The target is quinol monooxygenase from Actinomycetes.

Target sequence: MATIVSATWIAIEGHEGTVAESLQSLVEATHAEPGNLVYEVYVDDAEPRVFRIFEKYVDDDAFQAHIDSPHFSEYGTLGAIPHLEGRERRTFRAL

Starting minibinder sequence: GRLSSLELLRRLVAFFREKLKMSREDAEYLAGILVHRIKKVEGMPDYVERLRRAIAEAMERFRRREGKSLSPSDAERVLEFLLQ

Modelled complex:
């Protein structure tokens, strides 16, 4: 059963570039994961501090492997999180 | 020596999840903030007091953004963990 994830990361004002660079690296590395089906990041044109991340994995174990990965730790947790003022993540199943 | 940011992050996430029973998401958020602050103070004089301040600041940011906080006793446990 595919695991679908929607996340929103809101950068601290002035930190948008740092968050974007970290997210670009995270996208590139995540696409190499055998269990990742989709990993796309969008920037809100009206609100450049807001990044929306759409993710899809073959199953929950594949999503857990993404979270456990060295690239998530490096680019997500260390690279982006200190520069965020807010974040939200929701998981979904396909109807 | 000093632990790398990645090594320190892994230790803090494990501690927050296993000893403080935090969710994976919360543990990573707080740990990411805390590693960032610790790396700024490594090698400075008065390290213990600077660590204590770093913990307090990370906890305050966690509270403001997530509406959650660690107890004072949990904060002290974090300090003791970092000083091992």
């Amino acid at each position: 059963m595919a695991t679908i994830v929607s996340a929103t990361w809101i950068a601290i004002e002035g930190h948008e570039g740092t968050v974007a660079e970290s997210l670009q690296s995270l996208v590139e590395a995540t696409h190499a994961e055998p269990g990742n089906l989709v990993y796309e990041v969008y920037v809100d044109d009206a609100e450049p501090r807001v990044f929306r991340i759409f993710e899809k994995y073959v199953d929950d174990d594949a999503f857990q492997a993404h979270i456990d990965s060295p690239h998530f730790s490096e680019y997500g947790t260390l690279g982006a999180i200190p520069h965020l003022e807010g974040r939200e993540r929701r998981t979904f199943r396909a109807l | 020596g000093r632990l790398s940011s990645l090594e320190l992050l892994r230790r803090l996430v494990a501690f927050f999840r296993e000893k403080l029973k935090m969710s994976r998401e919360d543990a990573e958020y707080l740990a990411g903030i805390l590693v960032h602050r610790i790396k700024k103070v490594e090698g400075m004089p008065d390290y213990v007091e600077r660590l204590r301040r770093a913990i307090a600041e990370a906890m305050e940011r966690f509270r403001r953004r997530e509406g959650k906080s660690l107890s004072p006793s949990d904060a002290e446990r974090v300090l003791e963990f970092l000083l091992q």

All structures and binding outcomes described here are computed predictions, and none has been measured.

## Mutant 1: Y29A

The starting design is the first template, meaning the best design so far. Its Y29, on helix 2, rests against target I81 and R87. Cutting it back to alanine ranks lower and leaves no reliable binding pose. The large ring probably covers target surface that a methyl group cannot reach.

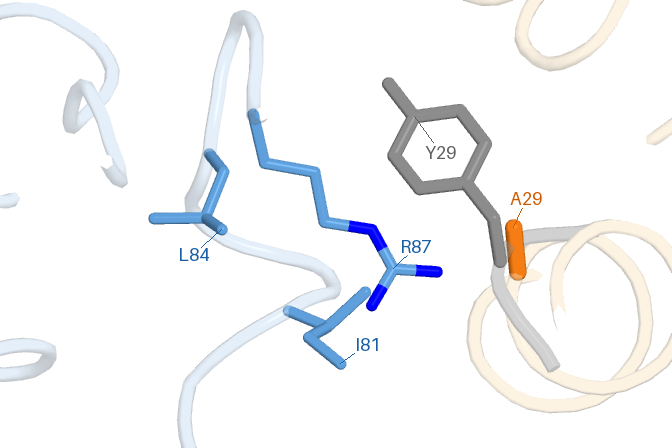
Y29A beside target I81, L84 and R87, with the old side chain gray, the new one orange and target residues blue. Each close-up shows one of several predicted models, with close polar atoms joined by dashes; the text goes by what most predictions agree on, which may be fewer bonds.

## Mutant 2: R24K and E25K

On helix 2, R24 forms a salt bridge with target D68 and a hydrogen bond to the I67 backbone. Binder E25 pairs with target R89 and bonds to R87 through its own backbone. With lysine at both positions, the mutant ranks far lower and cannot be placed confidently. Putting positive charge beside the target arginines is the likeliest problem, though neither mutation is isolated.

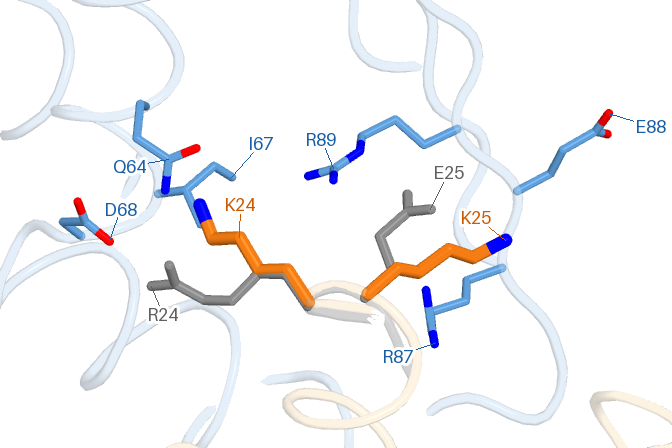
R24K and E25K laid onto the template's pose, near target I67, D68, R87 and R89.

## Mutant 3: R61Y

From helix 3, R61 hydrogen-bonds to the backbone of target I81, P82 and L84. Tyrosine here ranks lower, with no dependable pose. A rigid ring may fit this loop less easily than a flexible chain does.

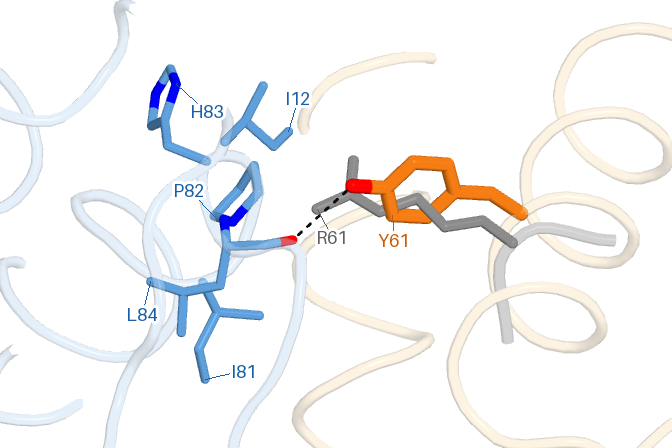
R61Y near target I81, P82, H83 and L84.

## Mutant 4: R37K, R61M and R65Q

R37 on helix 2 has no lasting target contact, R61 bonds to the target loop, and R65 on helix 3 lies against target E85 and bonds to its backbone. Together the mutations rank higher and become the template.

Q65 hydrogen-bonds along the backbone of target L84, E85 and G86, as suits an amide that can both donate and accept. M61 only grazes target P82 and L84, K37 stays off the interface, and binder E25 loses its backbone bond to target R87. R61's bonds are evidently dispensable in this combination, but no single mutation can take the credit.

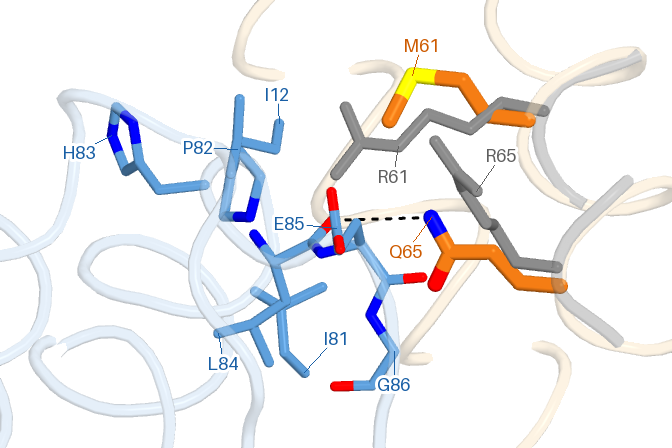
R61M and R65Q alongside target P82, L84, E85 and G86.

## Mutant 5: L9F

L9 on helix 1 nestles against S73, T77 and L78 on a target helix. The phenylalanine mutant ranks far lower, and no convincing complex emerges. Both side chains are hydrophobic, so the trouble is presumably the ring's size or flat shape.

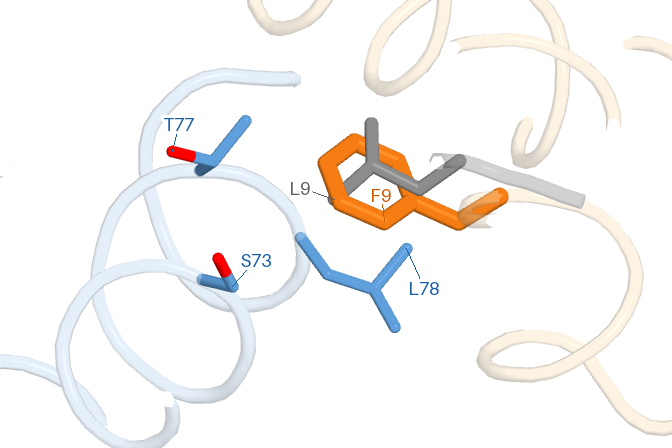
L9F facing target S73, T77 and L78.

## Mutant 6: S5E, L9I and I33L

S5 and L9 on helix 1 share target L78, while I33 on helix 2 just brushes target I81 and P82. This combination ranks far lower, its placement uncertain. A charge beside target L78 or altered branching at binder position 9 could be responsible, but the effects cannot be separated.

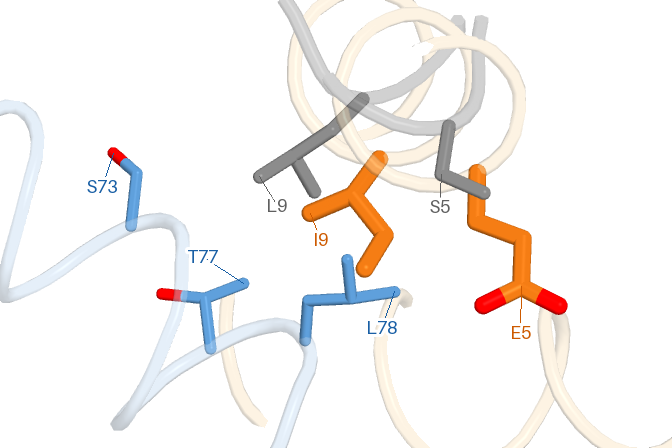
S5E and L9I near target S73, T77 and L78.

## Mutant 7: V35I and Q65M

V35 on helix 2 touches target L78, and Q65 bonds to the target backbone from L84 to G86. The mutant ranks about level, so the template stays. I35 still meets target L78, M65 lies against target E85 without hydrogen bonds, and binder L6 picks up target S73. Either the glutamine's bonds matter little or added packing offsets their loss.

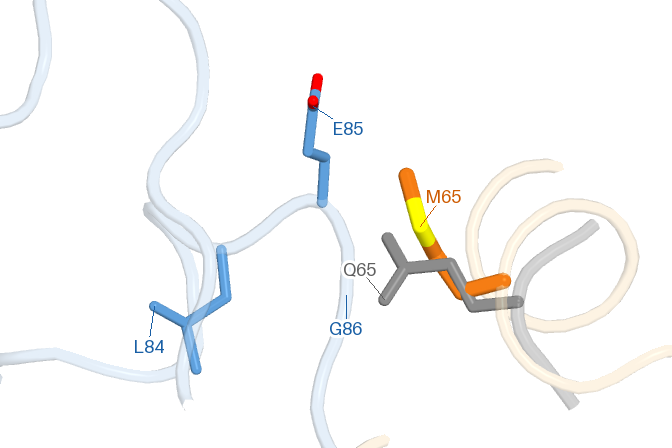
Q65M beside target L84, E85 and G86.

## Mutant 8: I33V

Binder I33 makes only glancing contact with target I81 and P82. Shortening it to valine leaves the ranking essentially unchanged, and the template keeps isoleucine. Valine skims the same residues, suggesting that the extra carbon does little here.

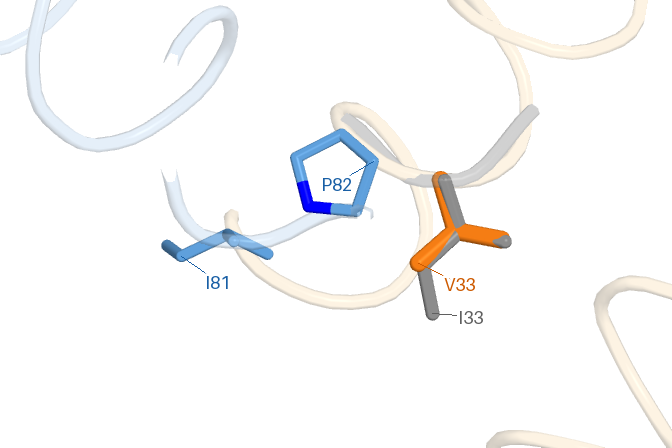
I33V next to target I81 and P82.

## Mutant 9: E25K and E66S

Binder E25 forms salt bridges with target R87 and R89, and E66 on helix 3 also pairs with R87. Replacing both ranks far lower and yields no trustworthy pose. The arginine-bearing strand probably needs acidic partners. Mutant 2 points the same way, although E25K has company in both cases.

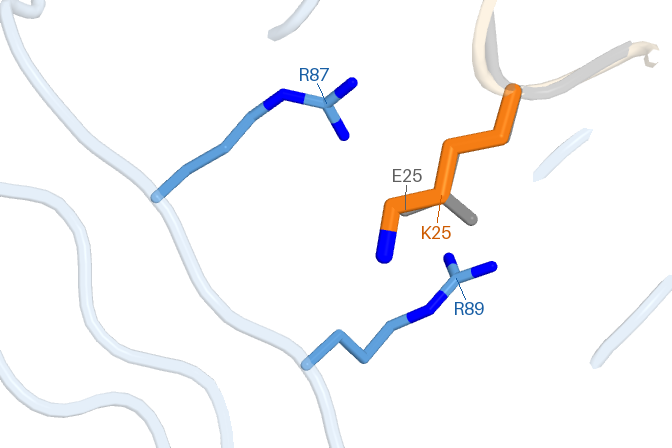
E25K superimposed on the template's pose, near target R87 and R89.

## Mutant 10: R2K

R2 sits in the binder's N-terminal loop without a consistent target contact. Lysine ranks about the same and is not kept. It also stays clear of the target, which likely explains why this charge-preserving swap goes unnoticed.

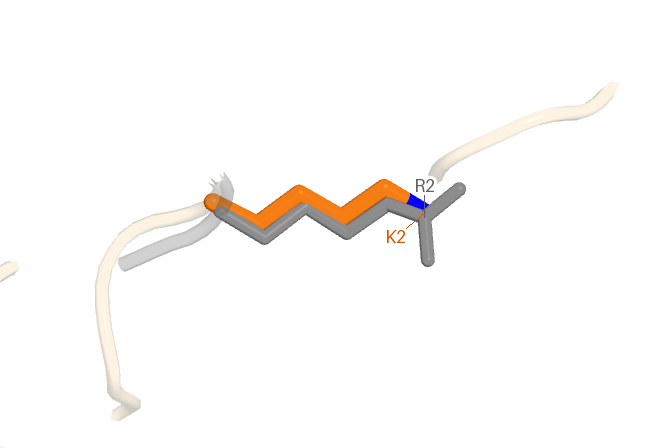
R2K, with no target residue close enough to draw.

## Mutant 11: R24Y

In the template, R24 leans on target D68 and forms a salt bridge with it. The tyrosine mutant ranks on a par, and arginine stays. Y24 lies against target I67 and hydrogen-bonds to D68, which may compensate for the missing charge pair.

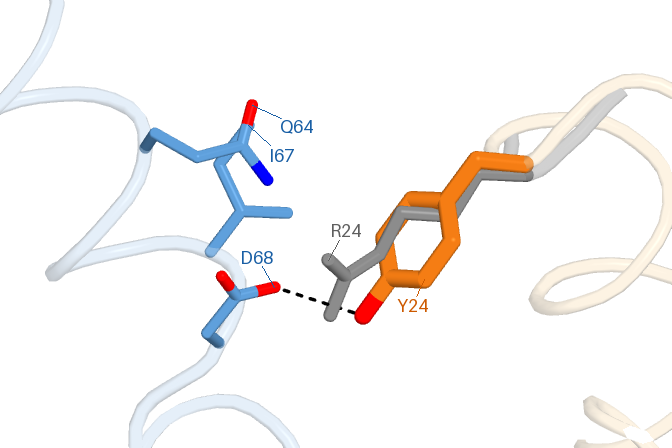
R24Y near target Q64, I67 and D68.

## Mutant 12: S5V

Binder S5 touches target L78 from the start of helix 1. Valine ranks far lower, without a well-defined pose. Adding hydrophobicity beside a leucine sounds attractive, but a side chain that branches close to the backbone may crowd this spot or disturb the helix's first turn.

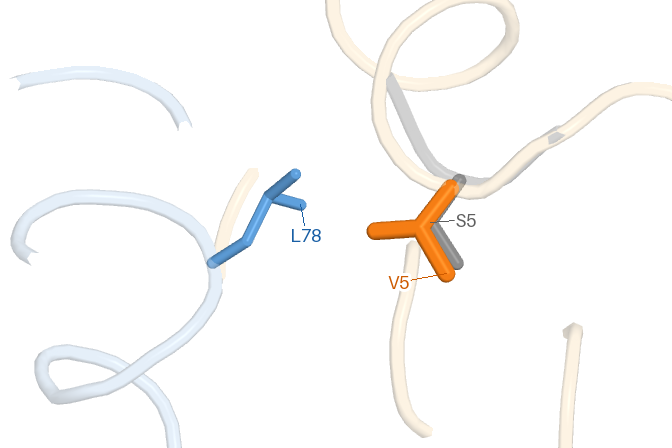
S5V laid onto the template's pose beside target L78.

## Mutant 13: R24H, G32Y and H36F

All three positions are on helix 2. R24 pairs with target D68, G32 sits at the edge of contact with target T77 and P82, and H36 rests on P82. The mutant ranks far lower, and its docking is unresolved. Tyrosine may not fit where glycine was, though the other mutations could contribute.

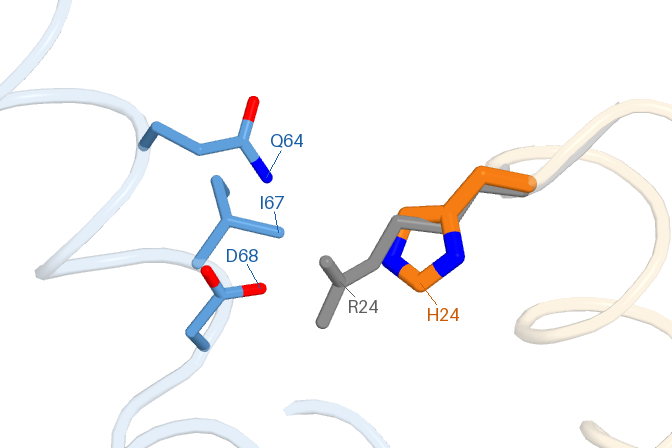
R24H overlaid on the template's pose, near target Q64, I67 and D68.

## Mutant 14: E28R

E28 on helix 2 only skims target I67, F72 and T77. Reversing its charge ranks higher, and R28 enters the template. The arginine hydrogen-bonds to the backbone of target I67 and forms a salt bridge with D68. The gain plausibly comes from exchanging an underused acid for a long, positive side chain that reaches the aspartate.

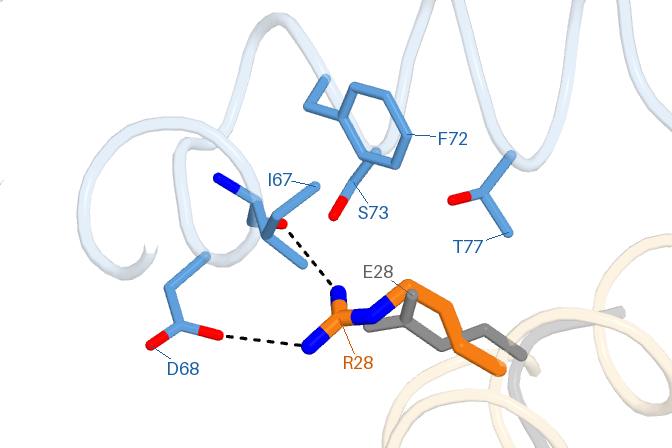
E28R among target I67, D68, F72 and T77.

## Mutant 15: I33V

With R28 in place, binder I33 still grazes target I81 and P82. This time valine ranks higher and is carried forward. V33 only brushes target P82, and binder E25 loses its salt bridge to target R87, so the contacts do not explain the gain. Set beside mutant 8, it suggests that a mutation's effect can depend on the template.

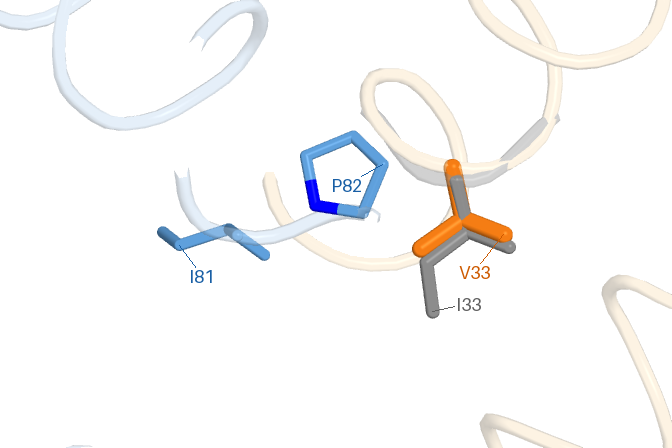
I33V beside target I81 and P82.

## Mutant 16: S5P

Binder S5 still sits against target L78. Proline makes no real difference to the ranking, so serine remains. P5 hardly reaches target L78, and binder R28 loses its bond to the target I67 backbone. Proline is often comfortable in a helix's first turn, which may be why it is tolerated where valine is not.

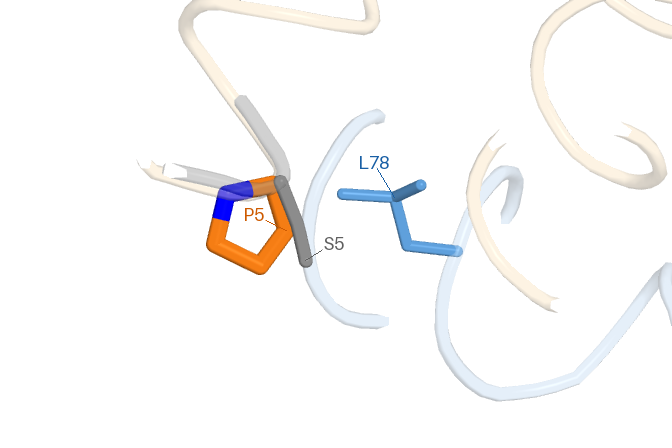
S5P next to target L78.

## Mutant 17: H36V and M44K

Binder H36 contacts target P82, while M44 lies in a binder loop with no regular target partner. The pair ranks higher and becomes the template. V36 keeps the contact with target P82 and V33 now settles against it too, while Y29 loses target R87. K44 remains off the interface. Two valines may suit the nonpolar proline ring, but a contribution from M44K cannot be excluded.

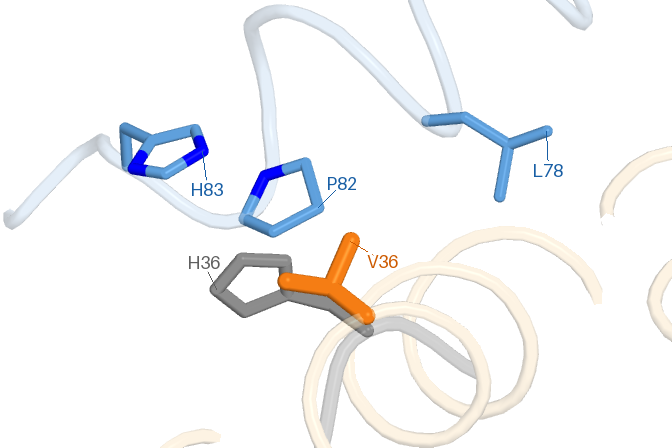
H36V near target L78, P82 and H83.

## Mutant 18: L9M

Binder L9 now lies against target T77 and L78. With methionine, the design ranks far lower. M9 keeps those partners and adds target S73, which binder L6 loses. That exchange hardly accounts for so large a drop, but together with L9F it suggests that leucine's particular shape matters.

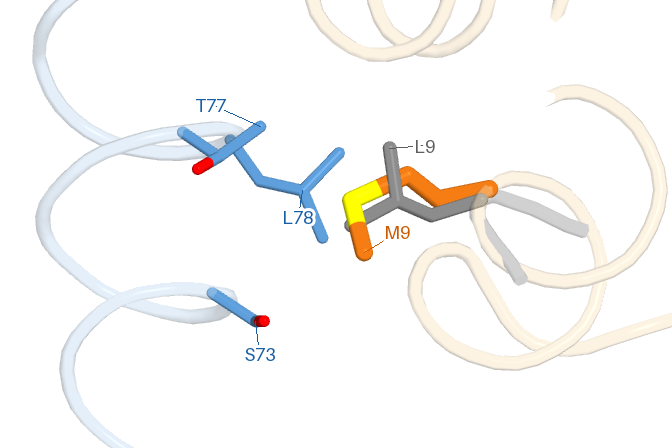
L9M facing target S73, T77 and L78.

## Mutant 19: V33H

Binder V33 rests against target P82. Histidine ranks lower, so valine stays. H33 touches target I81 and P82 and bonds to the I81 backbone, while binder R24, E25 and D26 gain contacts with target Q64, R89 and R87, respectively. These additions do not explain the decline. Partly burying a polar ring may cost more than they return.

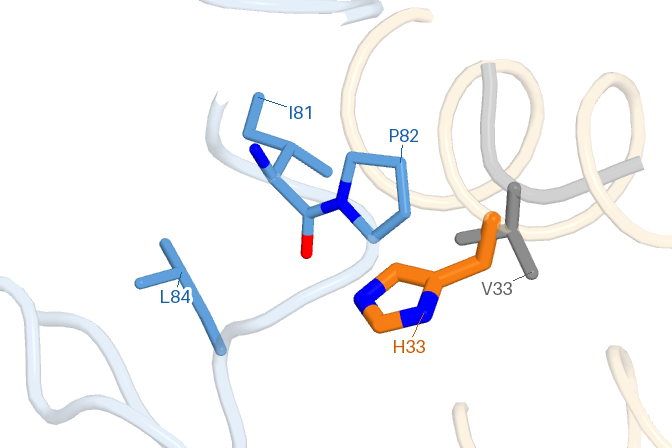
V33H near target I81, P82 and L84.

## The resulting design

Mutant 17 is the best overall, ranking far higher than the start with a confidently predicted interface. It carries E28R, I33V, H36V, R37K, M44K, R61M and R65Q.

Final sequence: GRLSSLELLRRLVAFFREKLKMSREDARYLAGVLVVKIKKVEGKPDYVERLRRAIAEAMEMFRRQEGKSLSPSDAERVLEFLLQ

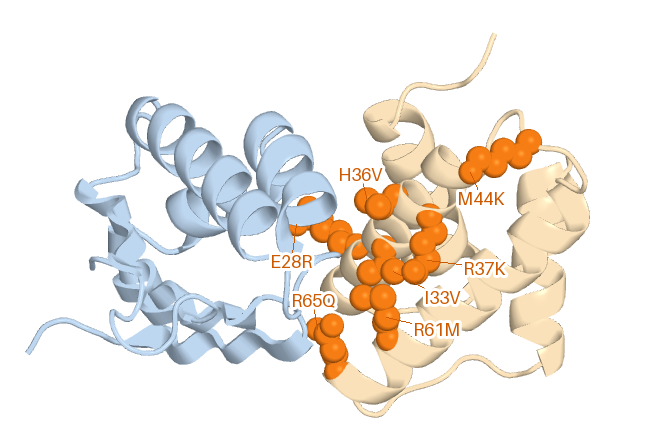
The final complex, with the target pale blue, the binder pale orange and side chains that differ from the start as orange spheres.

## What this target wants

The predictions favor a closely fitted nonpolar center. Binder L6, L9 and V35 gather around target L78, the aromatic Y29 covers target I81, and compact valines at 33 and 36 meet target P82.

On either side, they favor complementary charge. Arginine at binder 28 engages target I67 and D68, supported by arginine or tyrosine at 24, while glutamates at binder 25 and 66 face target R89 and R87. Flexible, neutral side chains are accepted at 61 and 65, with Q65 reaching the target backbone.

The predictions argue against phenylalanine or methionine at binder position 9, valine at 5, alanine at 29, histidine at 33 and tyrosine at 61. Lysine at 25 and bulk at 32 also look risky, though that evidence comes only from combined mutations.